# Mutating a nanobody against a putative gamma-glutamylcyclotransferase

This site on the putative gamma-glutamylcyclotransferase of Methylohalomonas lacus mixes aromatic and aliphatic side chains with acidic and basic ones, across both helices and loops. A binder must cover the nonpolar surface without leaving nearby polar groups buried and unpaired.

Target sequence, possibly one domain of the protein: MSRYGVFVYGTLLDADLRCEVCGRSVPAAPARLPDYRRYRLRNLPYPGIVAEPGAEVVGQLLDVDARTLAALDRYEDSCYERRLLEVDSEAGRQRAYVYVIPQARRHLIDPRDWDLDRWRRWARRRG

Starting nanobody (VHH): QVQLQESGGGLVQAGGSLRLSCAASGSISSFSVLGWYRQAPGKQRELVAAILRKGFPVYANSVKGRFTISRDNAANTVYLQMNSLKPEDTAVYYCNVIYISDSGDSLAYWGQGTQVTVSS

The predicted pose of the binder on its target:
């Protein structure tokens, strides 16, 4: 049974949303992705990350099966590309799938920071 | 270019129901976000409900259980079914769609709005 690492940094940091998207609770642990920066996306409520040397994205590493990986692929907007990148966690450095904004789509970036509280305010999910 | 036209607003008694419609001039099947927002006098425009890509609905806490967002892709129309209306739901309601063009641009379109007034 194949298991995959998936690094999440946006709306899927919300455990309730993540459970809805994956169809089940999945193991998650704190992780960091070096040389990327998280930004808002113009006109979209969810963020993107782009390569930026010296920067870092704080997020979580998910442990998922092939069915769950397919569900994540269906959930993510067409503006992302799934890549296999090295992430750092307490367990060390490992490769994980990451949904990034490719170079060709950098014009989608709104150069302001994004965080989970911004998503929650937009969706009005407090409480 | 996508043009949006809201309809279905009006005056209704508290506890009543209305169904808002938003007709689009083009296909909505591939949009990234389909949403309804509202703005009461003196307040900021706020999200009411949205359908994220792949049909995933999101609702403001104040309308959960009372409002249902849906879409009819064949009719290129987004709906907001509003039940158990309260005076605090009084606002202009706006339809919004967002999509990613073939060139990778995010494009947002807004309707002109439809007034909903809930009397006690």

All structures and changes in binding come from computation, not experiment. Numbering is sequential along each chain and follows no antibody scheme. Each variant mutates the template, the best binder so far, and is compared with it.

## 1. p.Asp105Phe

The CDR3 mutation p.Asp105Phe is predicted to weaken binding greatly. The binder's Asp105 hydrogen-bonds to target His107, whereas the variant cannot be placed reliably on the target. A bulky aromatic ring may suit this polar position poorly. The template is unchanged.

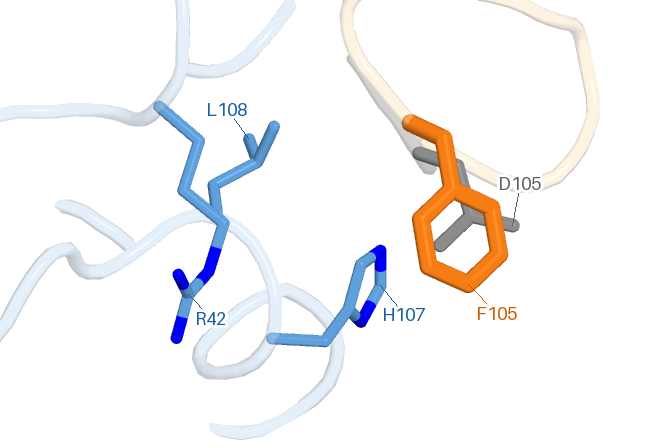
Close-up of p.Asp105Phe near target Arg42, His107 and Leu108, with the old side chain gray, the new one orange and target residues blue. These views use one predicted model apiece and draw its polar contacts as dashes; a bond that most other predictions lack is treated as absent in the text.

## 2. p.Arg53Glu and p.Tyr59Val

With p.Arg53Glu and p.Tyr59Val, both in CDR2, the modelled interaction gets much weaker. In the template, Arg53 forms a salt bridge with target Asp77, while Tyr59 only grazes target Ala123 and Arg124. Glutamate could repel Asp77, but the variant's position is uncertain and the mutations cannot be judged separately. Neither is kept.

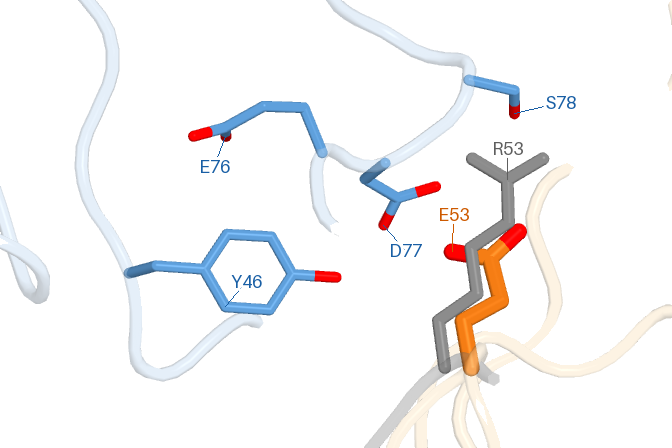
The p.Arg53Glu site, overlaid on the template's pose, with target Tyr46, Glu76, Asp77 and Ser78.

## 3. p.Gly104Pro

In CDR3, p.Gly104Pro is expected to reduce affinity. The backbone of the binder's Gly104 hydrogen-bonds to target His107. Proline lacks an amide hydrogen and restricts the backbone, which may disturb this contact, although no dependable complex is available to check. Glycine stays.

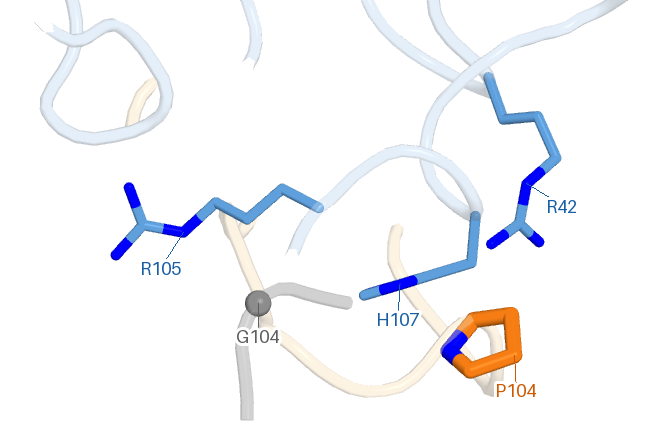
The p.Gly104Pro site, overlaid on the template's pose, with target Arg42, Arg105 and His107.

## 4. p.Ser106Phe

The p.Ser106Phe variant is expected to be a far weaker binder. In CDR3, Ser106 hydrogen-bonds to the backbone of target Arg42, and its own backbone bonds to target Asn43. Phenylalanine removes the hydroxyl and adds bulk, probably spoiling this close polar fit. No clear binding mode emerges, and the mutation is dropped.

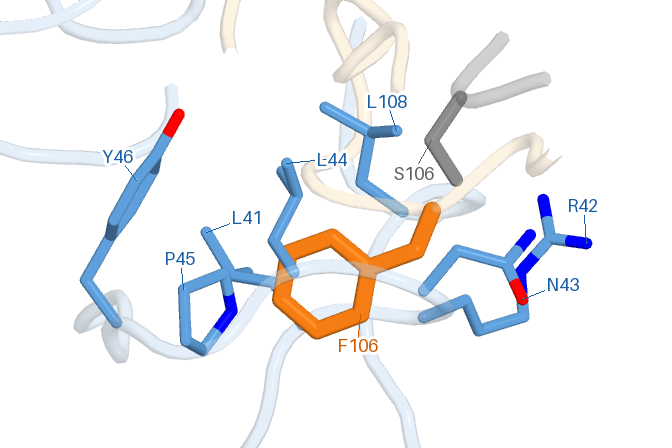
The p.Ser106Phe site, overlaid on the template's pose, with target Arg42, Asn43, Leu44 and Leu108.

## 5. p.Ser32Met

In CDR1, p.Ser32Met is predicted to be very harmful. The binder's Ser32 hydrogen-bonds to target Asp77, and the longer methionine offers that carboxylate no equivalent donor. This is a plausible cause, though the variant's placement is unresolved. Serine is retained.

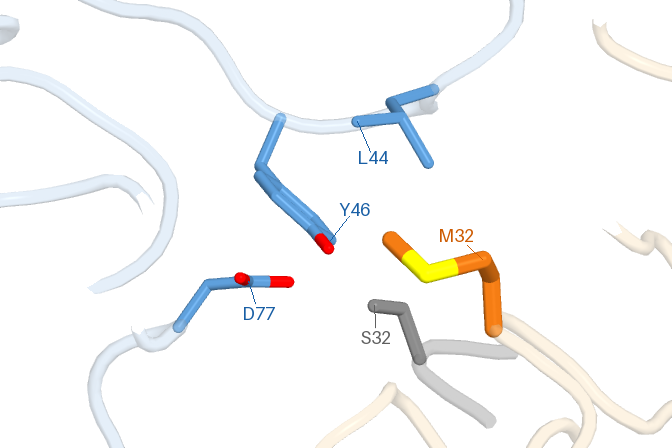
Close-up of p.Ser32Met with target Leu44, Tyr46 and Asp77.

## 6. p.Tyr59Leu and p.Asp105Arg

Together, p.Tyr59Leu in CDR2 and p.Asp105Arg in CDR3 are predicted to strengthen binding. Leu59 remains peripheral, brushing target Ala123 and Arg125. Arg105 gives up the aspartate's hydrogen bond to target His107 and finds no lasting partner, so that bond appears dispensable.

The new contacts arise elsewhere: binder Val58 meets target Trp119, and binder Ile100 meets target Leu108. A shift toward better nonpolar packing may explain the gain, but neither mutation can be credited alone. Both enter the template.

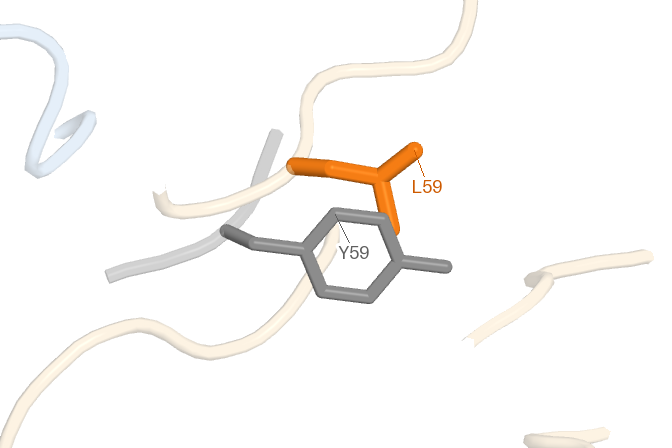
Close-up of p.Tyr59Leu, with no target residue near enough to be drawn.

## 7. p.Ile98Leu and p.Ser106Val

Combining p.Ile98Leu and p.Ser106Val in CDR3 is expected to reduce affinity sharply. The template's Ile98 rests against target Asn43 and Leu44, and Ser106 hydrogen-bonds to target Arg42 and Asn43. Leucine changes the branching and valine removes the hydroxyl. Either could contribute, and the modelled complex is too uncertain to interpret. Both are discarded.

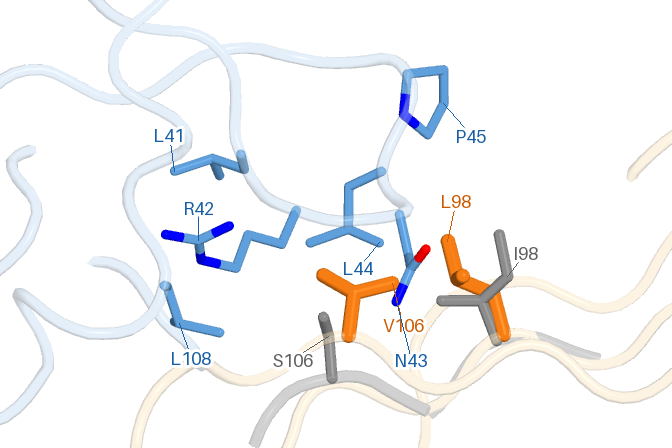
The p.Ile98Leu and p.Ser106Val sites, overlaid on the template's pose, with target Arg42, Asn43, Leu44 and Leu108.

## 8. p.Arg53Gly

The CDR2 mutation p.Arg53Gly is predicted to be helpful. In the current template, Arg53 lies against target Asp77 without its original salt bridge, and Gly53 makes no persistent target contact. The contacts do not explain the gain, though shedding a long side chain may let the loop settle more comfortably. Gly53 is carried forward.

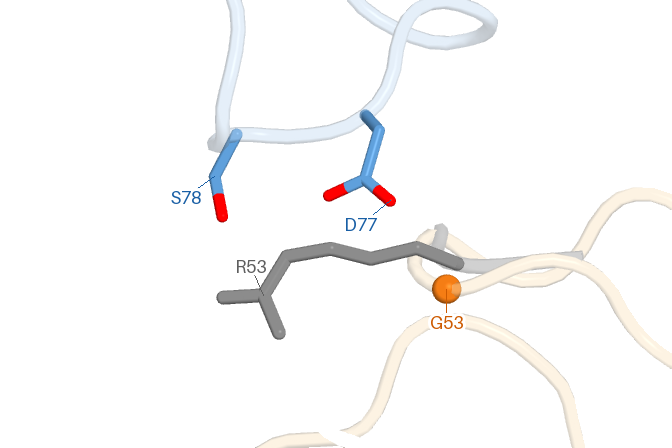
Close-up of p.Arg53Gly with target Asp77 and Ser78.

## 9. p.Ser106Arg

The modelled interaction becomes far weaker with p.Ser106Arg, and no trustworthy arrangement is found. Arginine can donate hydrogen bonds, but it is probably too long to reproduce those of the binder's Ser106 with target Arg42 and Asn43. Polarity alone seems insufficient here, and the template keeps serine.

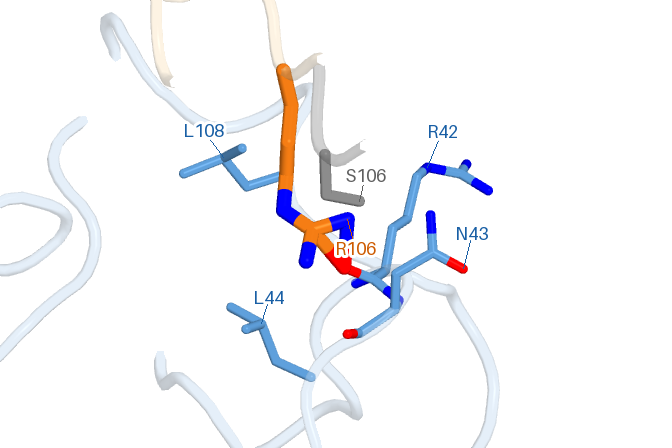
Close-up of p.Ser106Arg with target Arg42, Asn43, Leu44 and Leu108.

## 10. p.Leu52Tyr

In CDR2, p.Leu52Tyr is predicted to weaken binding markedly. The binder's Leu52 nestles against target Tyr75, while the variant has no well-defined position on the target. A larger, rigid ring may not fit where leucine does. The mutation is not adopted.

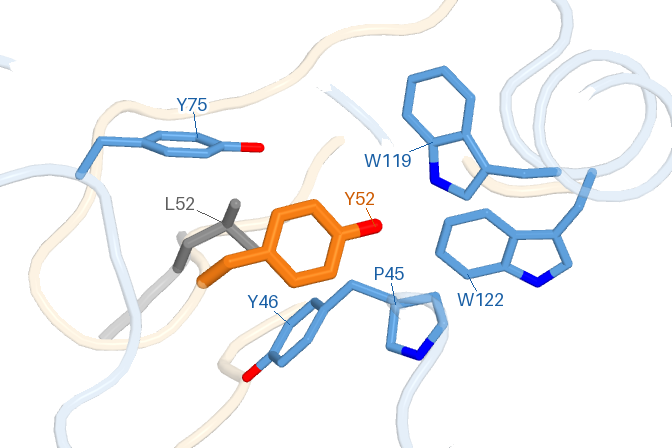
Close-up of p.Leu52Tyr with target Tyr46, Tyr75, Trp119 and Trp122.

## 11. p.Phe56Leu and p.Ser106Pro

The variant carrying p.Phe56Leu in CDR2 and p.Ser106Pro in CDR3 is expected to be a much weaker binder. The template's Phe56 spans target Leu17, Glu20, Val21 and Tyr75, a patch that leucine may cover less fully. Proline removes both the hydroxyl and the amide hydrogen of Ser106. The complex is poorly determined and the effects are inseparable. The template stands.

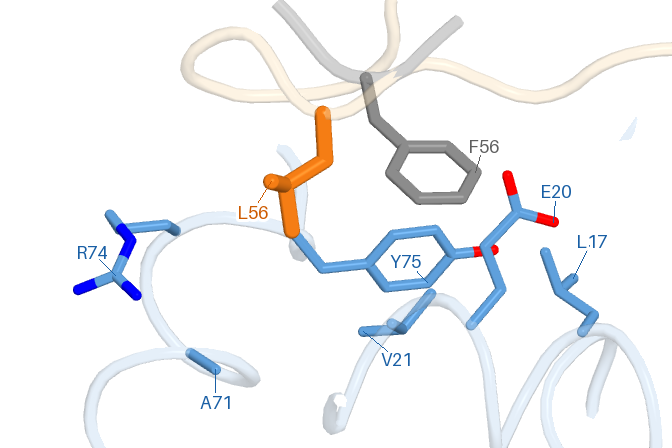
Close-up of p.Phe56Leu with target Leu17, Glu20, Val21 and Tyr75.

## 12. p.Val58Leu

In CDR2, p.Val58Leu is expected to enhance affinity. Val58 contacts target Trp119, whereas Leu58 also reaches target Trp122 and Arg125. The extra carbon probably fills the space beside the tryptophans better.

The surroundings adjust too. Binder Lys54 gains a backbone-to-backbone hydrogen bond with target Arg74, while binder Ala50 and Leu52 lose contact with target Trp122 and Tyr75, respectively. This variant becomes the template.

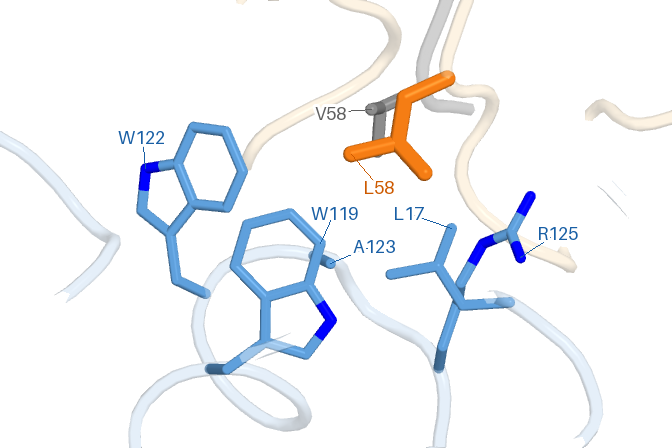
Close-up of p.Val58Leu with target Trp119, Trp122, Ala123 and Arg125.

## 13. p.Leu52Phe and p.Arg105Tyr

Pairing p.Leu52Phe in CDR2 with p.Arg105Tyr in CDR3 is predicted to be strongly harmful. The template's Leu52 now sits against target Trp119, and its Arg105 only skims target His107. The variant cannot be positioned with certainty. An aromatic residue has already fared badly at each position alone, so either ring may be responsible. Neither is retained.

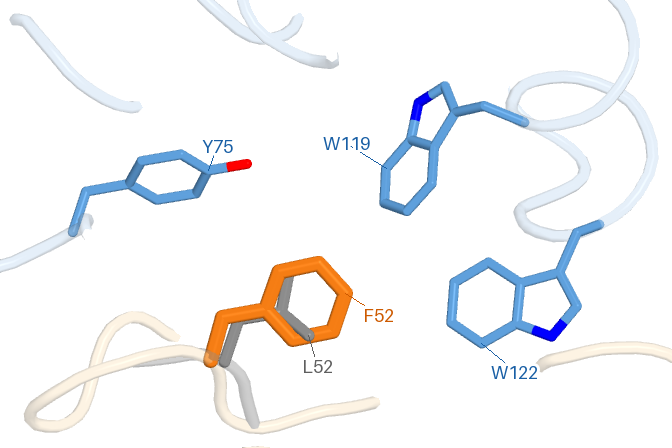
Close-up of p.Leu52Phe with target Tyr75, Trp119 and Trp122.

## 14. p.Gly53Tyr

A large loss of affinity is expected from p.Gly53Tyr. The binder's Gly53 lies in marginal contact with target Arg74, Tyr75 and Glu76. Tyrosine could crowd that stretch or strain CDR2, but the variant yields no convincing complex to distinguish these possibilities. Glycine remains.

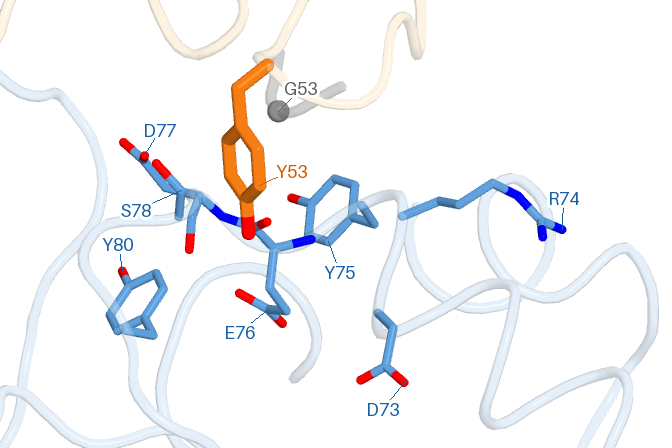
The p.Gly53Tyr site, overlaid on the template's pose, with target Arg74, Tyr75, Glu76 and Asp77.

## 15. p.Phe56Ile and p.Leu58Ile

With p.Phe56Ile and p.Leu58Ile in CDR2, the modelled interaction gets substantially weaker. The template's Phe56 covers the patch around target Leu17 and Tyr75, and Leu58 fits against target Trp119, Trp122 and Arg125. Isoleucine is nonpolar too, but branches nearer the backbone and may match neither surface. With the variant's placement in doubt, neither mutation can be singled out, and both are dropped.

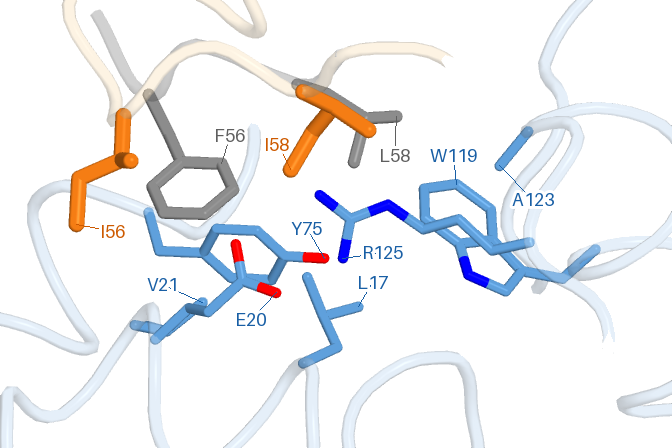
The p.Phe56Ile and p.Leu58Ile sites, overlaid on the template's pose, with target Leu17, Tyr75, Trp119 and Arg125.

## The resulting design

The best design is variant 12, carrying p.Arg53Gly, p.Val58Leu, p.Tyr59Leu and p.Asp105Arg. It is expected to be a far stronger binder than the starting nanobody, and its interface is modelled with confidence.

Final sequence: QVQLQESGGGLVQAGGSLRLSCAASGSISSFSVLGWYRQAPGKQRELVAAILGKGFPLLANSVKGRFTISRDNAANTVYLQMNSLKPEDTAVYYCNVIYISDSGRSLAYWGQGTQVTVSS

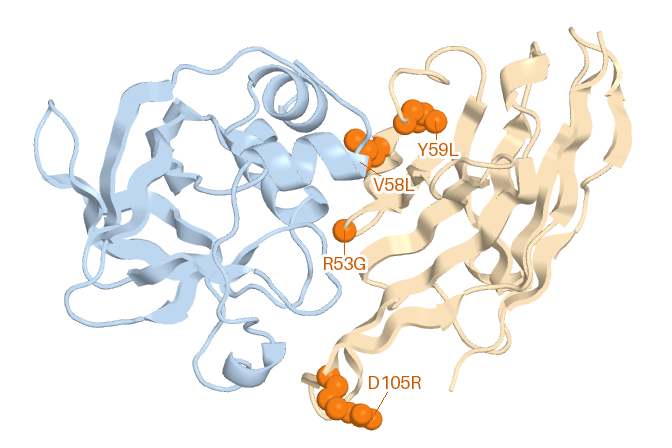
The whole final complex, with the target pale blue, the binder pale orange and side chains that differ from the start as orange spheres.

## What the target wants from a binder

The predictions favor a closely fitted nonpolar core in CDR2: leucines at binder positions 52 and 58 against the target's tryptophans, and Phe56 over target Leu17, Val21 and Tyr75. Position 56 was only changed alongside other positions, so its preference is less certain. In CDR3, Ile98 and Ile100 add packing near target Leu44 and Leu108.

The unmutated framework also contributes. Binder Tyr37 and Leu47 engage target Trp122, binder Asn61 pairs with the backbone of target Arg124, and binder Lys64 forms a salt bridge with target Glu20, albeit near the like-charged target Arg125.

Around this core, the predictions favor small residues: Ser32 hydrogen-bonding to target Asp77, Ser106 to target Arg42 and Asn43, Gly104 to target His107, and Gly53 presumably leaving room. The starting salt bridge at binder position 53 and side-chain hydrogen bond at 105 appear expendable. The predictions disfavor aromatic rings at binder positions 52, 53 and 105, proline at 104, methionine at 32, and every replacement tried for Ser106.